User: The site is a helical surface where aromatic and aliphatic side chains lie among charged ones, so a binder must cover greasy patches without stranding charges. The target is an SRCR domain-containing protein from Nitunavirus, possibly just one domain.

Target: MDKLKEIEIIKVAMFNYLTNQEETLRLLQESGKDASGLIEWRRDTADVYSKVCEKYWNLKWQRDEESEEDTV

Starting nanobody: QVQLQESGGGLVQAGESLRLSCAASGGLFSIAVMGWFRQAPGKEREFVASIRWFGDTTYAMDFVKGRFTISRDNSKNTLYLQMNSLKPEDTAVYYCAASSGSRLTRREEDYDYWGQGTQVTVSS

Here is the predicted structure of the unmutated complex.
């Protein structure tokens, strides 16, 4: 299996999941319901998404970590 | 394919504010980070600020020192740059850019997609 395509599928699925979570969070907050658990879970999910995106980007552009000096 | 379109540029007097917008469309799942760059006449393009598309983590250069605020509205697929206390040296073409990588990078070669730019002119 093409690893770039595998990571891309995961990335797209997580993008859609995070997008749906944002909508769910908005609806909970608008109805005055407790959203504290979803807020924390979504924060962790976004951190995982960032790791998936970085792996995708590095593989797509075949870059190494030495160029990270100009990033945070 | 991701397409970026900037708006909100124009002519303002020193001390005034402007808000730039960047509408994103197309394959939005390719976006992890968005940023703003600017290019003054006769100068190299320089990084201004970036933000993660999910989460609120931002990175901005010292030369804007809290005068500029980067933000996004995912419901409108739009990136913003709020520019306050504008100075003549802020005069430039401002570019919106997007990266499929998650690091808040200031290197323009790390950005995969670019808009056409919007002119901001600040008169004294």
């Amino acid at each position: 299996m093409d690893k770039l395509k595998e990571i891309e599928i995961i990335k797209v699925a997580m993008f859609n999941y995070l997008t749906n979570q944002e909508e769910t969070l908005r609806l909970l907050q608008e109805s005055g319901k407790d959203a504290s658990g979803l807020i924390e879970w979504r924060r962790d999910t976004a951190d995982v998404y960032s790791k998936v995106c970085e792996k995708y980007w590095n593989l797509k552009w075949q870059r190494d970590e030495e160029s990270e000096e100009d990033t945070v | 394919q991701v397409q970026l379109q900037e708006s909100g540029g124009g002519l303002v007097q020193a001390g005034e504010s402007l808000r730039l917008s960047c509408a994103a469309s197309g394959g939005l799942f390719s976006i992890a980070v968005m940023g703003w760059f600017r290019q003054a006449p006769g100068k190299e393009r320089e990084f201004v600020a970036s933000i993660r598309w999910f989460g609120d983590t931002t990175y901005a250069m010292d030369f804007v020192k809290g005068r500029f605020t980067i933000s996004r509205d995912n419901s409108k697929n739009t990136l913003y740059l709020q520019m306050n206390s504008l100075k003549p040296e802020d005069t430039a073409v401002y570019y919106c850019a997007a990266s499929s990588g998650s690091r808040l990078t200031r290197r323009e070669e790390d950005y995969d997609y670019w808009g056409q730019g919007t002119q901001v002119t600040v008169s004294s």

Advisor: Every structure and binding effect here is computed, not measured. Numbering runs sequentially along each chain, without an antibody scheme. Substituted residues are the binder's, and the partners they touch are the target's. The parent is the best design so far.

User: Take tyrosine in place of Phe54, aspartate in place of Ser100 and serine in place of Arg107. Phe54 lies against Phe15, Leu18, Glu22 and Tyr49, Ser100 grazes the target, and Arg107 meets Asp70. What happens to binding?

Advisor: Predicted binding falls sharply. No reliable pose emerges, so contacts cannot explain why.

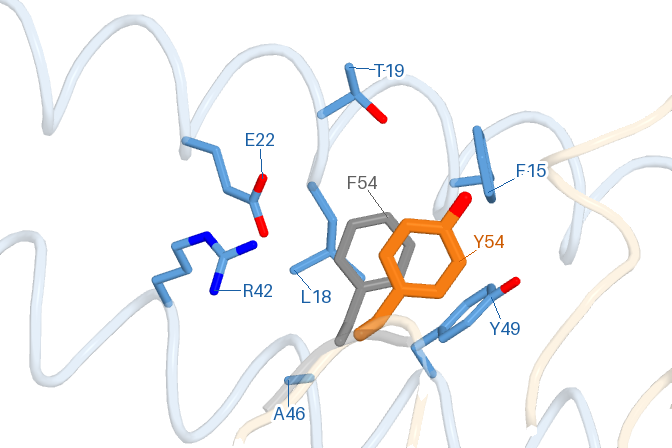
Tyrosine in place of Phe54, overlaid on the parent's pose near Phe15, Leu18 and Tyr49, with old side chains gray, new ones orange and target residues blue. Here and below, any dashes link polar atoms that lie close in one sampled model; the discussion ignores those that don't recur across predictions.

User: Try threonine in place of Leu28, glutamate in place of Ser30 and asparagine in place of Asp112. The first two brush Phe15 and Lys11 respectively; Asp112 hydrogen-bonds to Trp61. Tighter or looser?

Advisor: Tighter, in the prediction, and this becomes the parent. Thr28 packs against Phe15, Glu30 hydrogen-bonds to Tyr56, and Asn112 rests on Trp61 without the hydrogen bond. Glutamate's longer reach may help anchor CDR1, though no substitution is isolated.

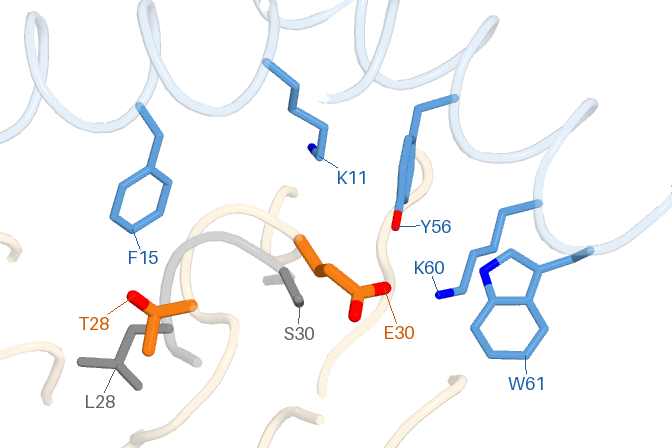
Glutamate in place of Ser30 and threonine in place of Leu28, near Lys11, Phe15 and Tyr56.

User: I can only afford improvements. Consider tryptophan in place of Phe29, arginine in place of Gly55 and serine in place of Thr105. Phe29 sits among Glu8, Lys11, Val12, Phe15 and Tyr56, Gly55 skims Ala46, and Thr105 has no lasting partner. Does it qualify?

Advisor: It doesn't; predicted binding drops steeply, with no dependable pose to interpret.

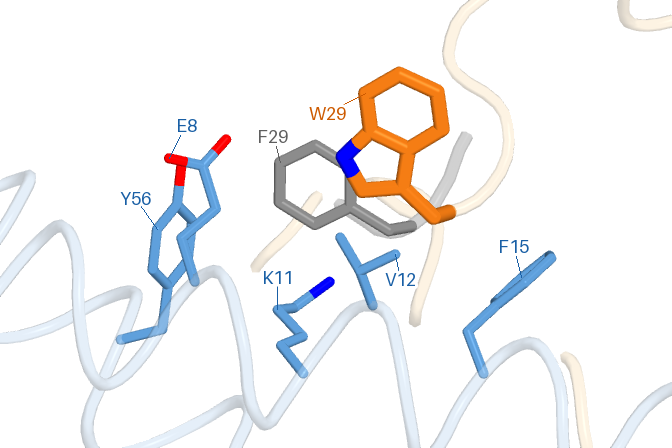
Tryptophan in place of Phe29, near Lys11, Val12 and Phe15.

User: What about just tryptophan in place of Phe29 and serine in place of Thr105?

Advisor: Predicted binding is enhanced, giving a new parent. Trp29 keeps the same neighbors and the backbone hydrogen bonds to Lys11 and Tyr49, while Ser105 stays free. The larger ring plausibly covers the patch better. The comparison also implicates Arg55 in the previous loss, in that sequence context.

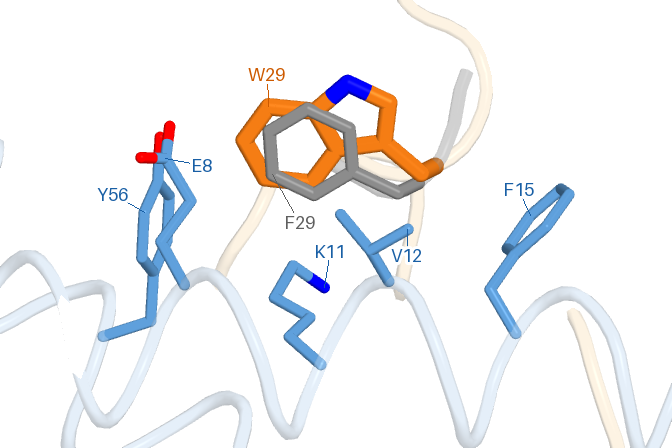
Tryptophan in place of Phe29, among Glu8, Lys11, Val12, Phe15 and Tyr56.

User: Next are aspartate in place of Ser100, tyrosine in place of Glu109 and glutamate in place of Asp110. Ser100 now touches Tyr56 and hydrogen-bonds to Trp61; the others graze Trp57. Tighter or looser?

Advisor: Much looser, as modelled. Asp100 keeps those contacts, and both it and the binder's Glu30 form salt bridges with Lys60. But Glu30 leaves Tyr56, and Trp29 loses its bond to Lys11. The new charge pairs may not repay a disturbed CDR1.

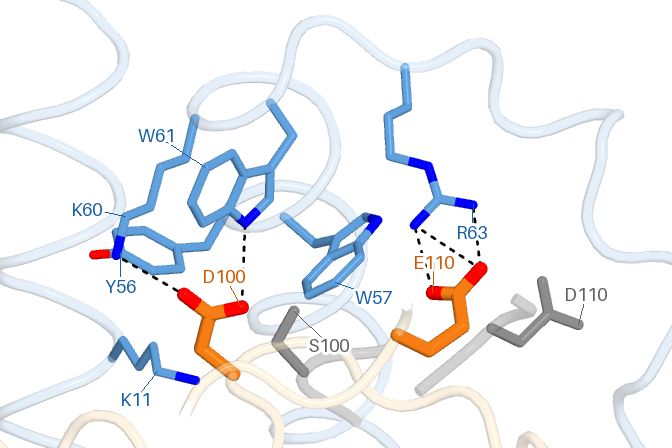
Aspartate in place of Ser100 and glutamate in place of Asp110, near Tyr56, Lys60 and Trp61.

User: Would aspartate in place of Ile31, methionine in place of Gly55 and isoleucine in place of Asn112 earn a slot? Ile31's backbone bonds to Tyr49, Gly55 skims Ala46, and Asn112 rests on Trp57 and Trp61.

Advisor: No; computed binding plunges, and the pose is uncertain. Burying a charge at 31 could be costly, but that is conjecture.

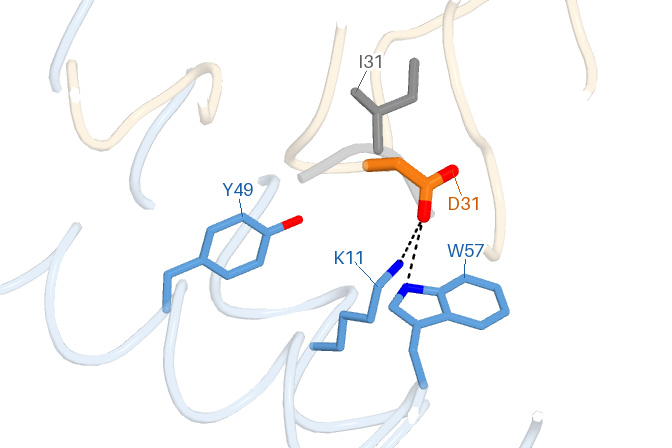
Aspartate in place of Ile31, near Lys11, Tyr49 and Trp57.

User: Summarise leucine in place of Arg52, valine in place of Phe54 and serine in place of Tyr113. Arg52 pairs with Asp47 and bonds to Ser50, Phe54 covers Phe15, Leu18 and Tyr49, and Tyr113 meets Trp61.

Advisor: Greatly reduced predicted binding, without a trustworthy pose. Removing a charge partner and two rings together may cost too much.

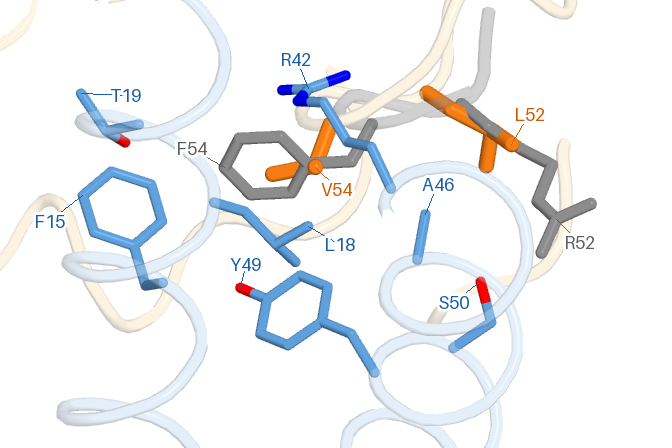
Valine in place of Phe54 and leucine in place of Arg52, near Phe15, Tyr49 and Ser50.

User: How does the parent compare with methionine in place of Trp29, glutamine in place of Ser100 and tyrosine in place of Gly101? Trp29 covers the Phe15 patch, Ser100 bonds to Trp61, and Gly101 skims Cys53, Glu54 and Trp57.

Advisor: The variant is predicted to be far looser and has no convincing pose. Flexible methionine may be a poor stand-in for a broad ring.

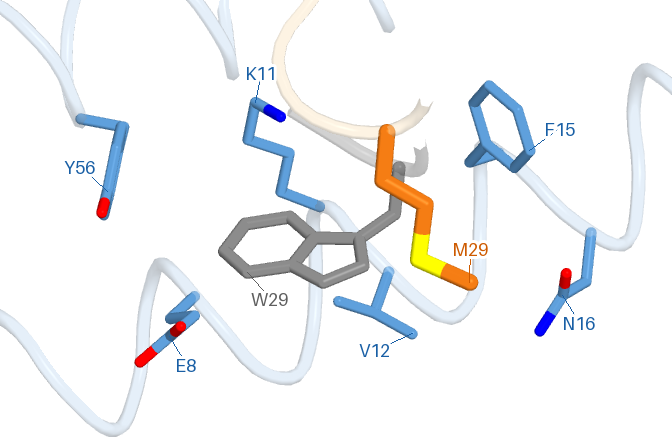
Methionine in place of Trp29, near Val12, Phe15 and Tyr56.

User: Is it worth funding leucine in place of Thr28, leucine in place of Gly55 and phenylalanine in place of Gly101? The originals only brush Phe15, Ala46 and the Trp57 area, respectively.

Advisor: It isn't; predicted binding goes down. The new side chains pack against Phe15, Ala46 and Trp57, but the binder's Glu30 and Ser102 lose backbone hydrogen bonds to Lys11 and Glu54. The added bulk may shift the loops.

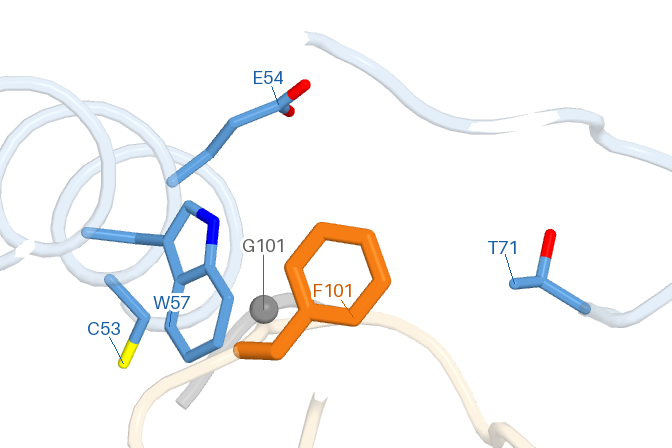
Phenylalanine in place of Gly101, near Cys53, Glu54 and Trp57.

User: What follows from valine in place of Phe54 and glycine in place of Arg103? Phe54 covers its hydrophobic patch, and Arg103 holds Glu54 by a salt bridge and a backbone hydrogen bond.

Advisor: Much weaker predicted binding. Val54 keeps the same partners, but Gly103 lets go, and CDR1 loses backbone bonds to Lys11 and Tyr49. Both the lost charge pair and the smaller side chain at 54 could contribute.

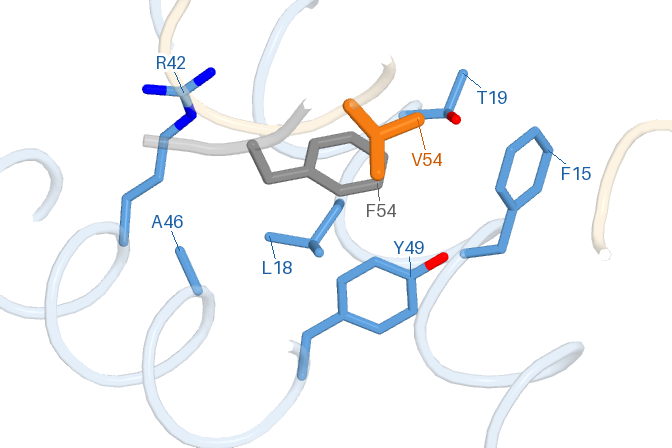
Valine in place of Phe54, near Phe15, Leu18 and Tyr49.

User: Take leucine in place of Thr28, phenylalanine in place of Trp29 and asparagine in place of Ser100. Thr28 grazes Phe15, Trp29 packs against it, and Ser100 bonds to Trp61. Tighter or looser?

Advisor: Far looser by prediction, with no settled pose. Leu28 and Phe29 both dock in the starting design, so suspicion leans toward Asn100, without proof.

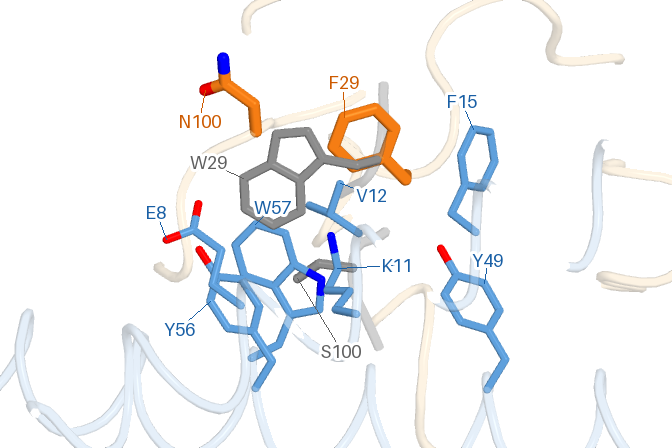
Phenylalanine in place of Trp29 and asparagine in place of Ser100, near Phe15, Tyr56 and Trp57.

User: Does my budget cover phenylalanine in place of Trp53, isoleucine in place of Phe54 and tyrosine in place of Gly55? Trp53 and Phe54 share Phe15, while Gly55 skims Ala46.

Advisor: It doesn't; predicted binding is essentially flat, so the parent stays. Phe53 disengages, Ile54 meets Phe15 and Thr19, and Tyr55 covers Leu18, Ala46 and Tyr49. Its ring seems to take over part of Phe54's job, though CDR1 loses backbone bonds.

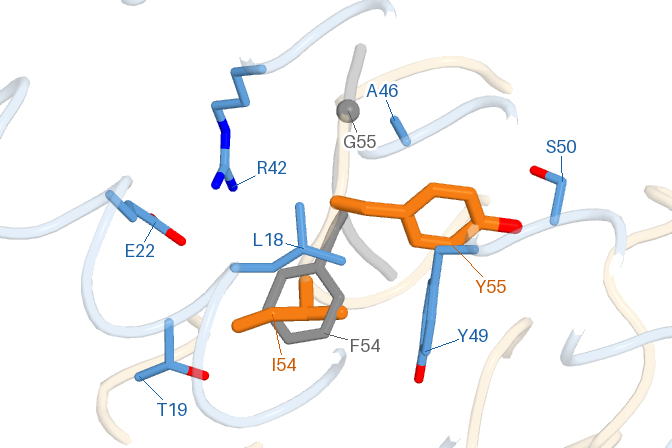
Isoleucine in place of Phe54 and tyrosine in place of Gly55, near Leu18, Ala46 and Tyr49, with the parent overlaid on the new pose.

User: Summarise glutamine in place of Phe54, aspartate in place of Glu109 and arginine in place of Asn112. The originals cover the Leu18 patch, graze Trp57, and rest on Trp57 and Trp61, respectively.

Advisor: Strongly reduced predicted binding, and no credible pose. A polar amide probably suits the greasy patch poorly, though it isn't tested alone.

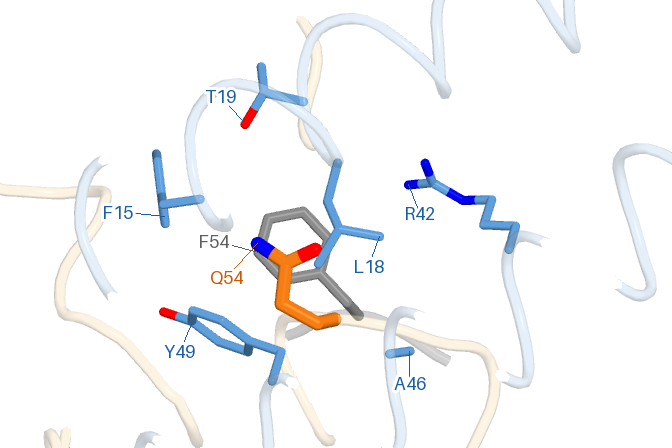
Glutamine in place of Phe54, overlaid on the parent's pose near Phe15, Leu18 and Tyr49.

User: Now valine in place of Ile31, glycine in place of Ser100 and isoleucine in place of Arg103, whose hydrogen-bond partners are Tyr49, Trp61 and Glu54. Tighter or looser?

Advisor: Considerably looser in the model. Val31 keeps its backbone bond, but Gly100 loses Trp61, and Ile103 merely leans on Glu54. Losing these polar anchors probably weakens CDR3's hold.

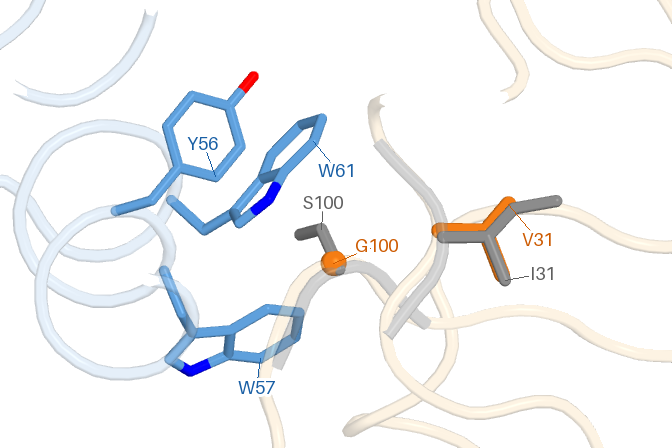
Glycine in place of Ser100 and valine in place of Ile31, near Tyr56, Trp57 and Trp61.

User: Do isoleucine in place of Thr28, arginine in place of Ser99 and aspartate in place of Tyr113 qualify? Thr28 brushes Phe15, Ser99 brushes Trp57, and Tyr113 lies against Trp61.

Advisor: They don't; predicted binding declines. Ile28 and Arg99 pack more closely, but Asp113 leaves Trp61, and the binder's Arg103 loses its salt bridge. Those losses apparently outweigh the gains.

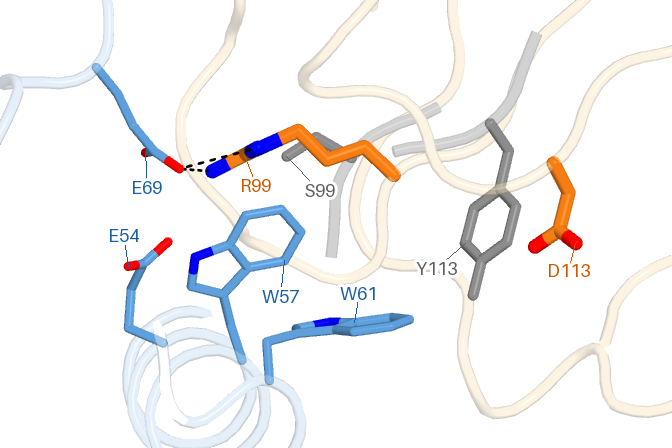
Arginine in place of Ser99 and aspartate in place of Tyr113, near Glu54, Trp57 and Trp61.

User: What do arginine in place of Glu30, leucine in place of Ile31 and phenylalanine in place of Arg103 do? Glu30 bonds to Lys11 and Tyr56, Ile31 to Tyr49, and Arg103 to Glu54.

Advisor: They greatly reduce predicted binding. Leu31 keeps its bond, but Arg30 hardly reaches its partners, perhaps repelled by Lys11. Phe103 moves onto Trp57 and cannot supply Glu54 with a countercharge.

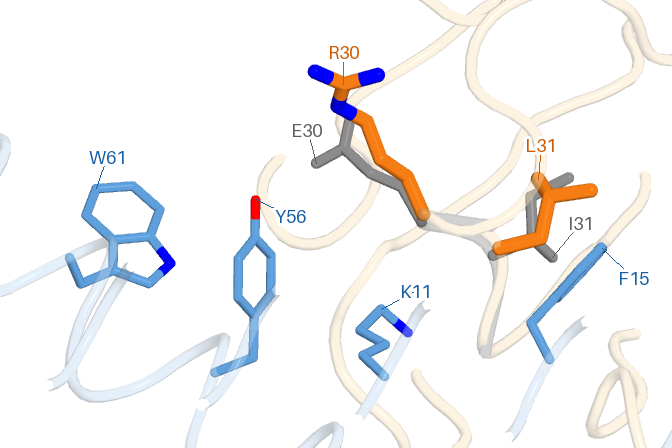
Leucine in place of Ile31 and arginine in place of Glu30, near Lys11 and Tyr56.

User: Consider lysine in place of Arg52, glycine in place of Trp53 and glutamine in place of Phe54. Arg52 holds Asp47 and Ser50, and both rings touch Phe15. Tighter or looser?

Advisor: Far looser, as computed, with no reliable pose. Stripping both rings from CDR2 likely leaves Phe15 poorly covered.

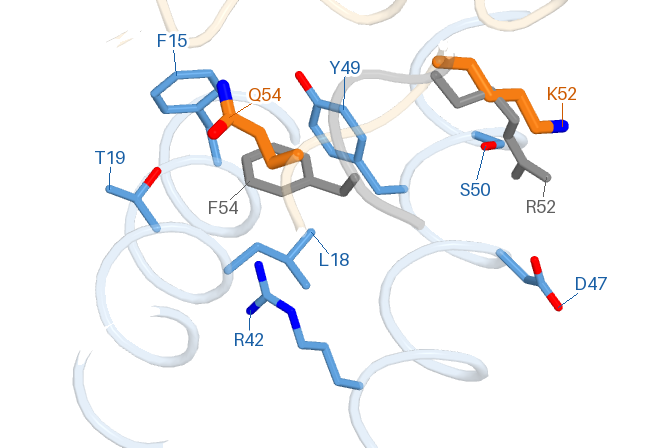
Glutamine in place of Phe54 and lysine in place of Arg52, overlaid on the parent's pose near Phe15, Asp47 and Ser50.

User: Do arginine in place of Gly55, aspartate in place of Thr57 and serine in place of Gly101 qualify? Gly55 skims Ala46, Thr57 has no lasting partner, and Gly101 brushes Cys53, Glu54 and Trp57.

Advisor: They do; predicted binding rises, making this the parent. Arg55 lies along Arg43 and Ala46 and pairs with Asp47. Ser101 hydrogen-bonds to Glu54 and touches Trp57, while Asp57 stays free. The new polar contacts may explain the gain, but Arg55 accompanied a steep loss earlier, so its value seems to depend on context.

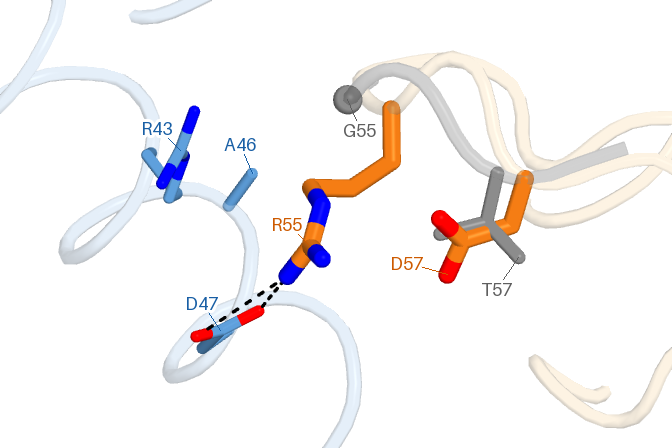
Arginine in place of Gly55 and aspartate in place of Thr57, near Arg43, Ala46 and Asp47.

User: Which design is best overall?

Advisor: That last one, with a confident modelled interface and far better predicted binding than the start: QVQLQESGGGLVQAGESLRLSCAASGGTWEIAVMGWFRQAPGKEREFVASIRWFRDDTYAMDFVKGRFTISRDNSKNTLYLQMNSLKPEDTAVYYCAASSSSRLSRREEDYNYWGQGTQVTVSS

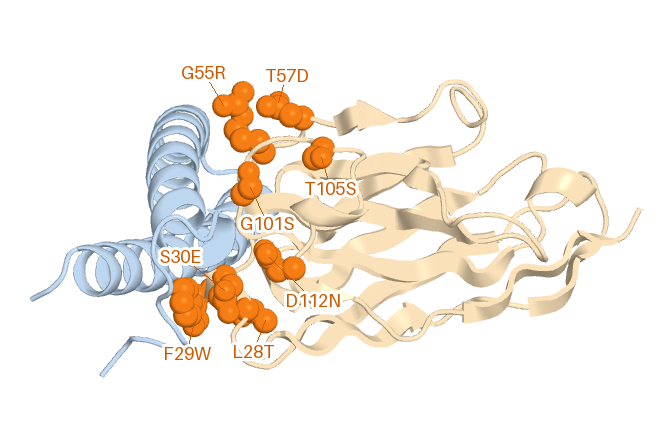
The final complex, with the target pale blue, the binder pale orange and side chains that differ from the start as orange spheres.

User: What does this target want from a binder?

Advisor: The predictions favor hydrophobic cover around the target's Phe15: a broad ring at binder position 29, with Trp53 and Phe54 alongside, although a ring at 55 may compensate for smaller ones there. They also favor glutamate at 30 for Tyr56 and intact CDR1 backbone bonds to Lys11 and Tyr49.

For the target's Glu54, they favor serines at 101 and 102 and arginine at 103. Trp61 suits serine at 100 and asparagine at 112, and Asp47 can take arginine at 55 in the final context.

They disfavor polar replacements at 54, a positive charge at 30, replacing Ser100 or Arg103, and extra packing bought at the cost of hydrogen bonds. Since the substitutions come in groups, each single-position preference remains an inference.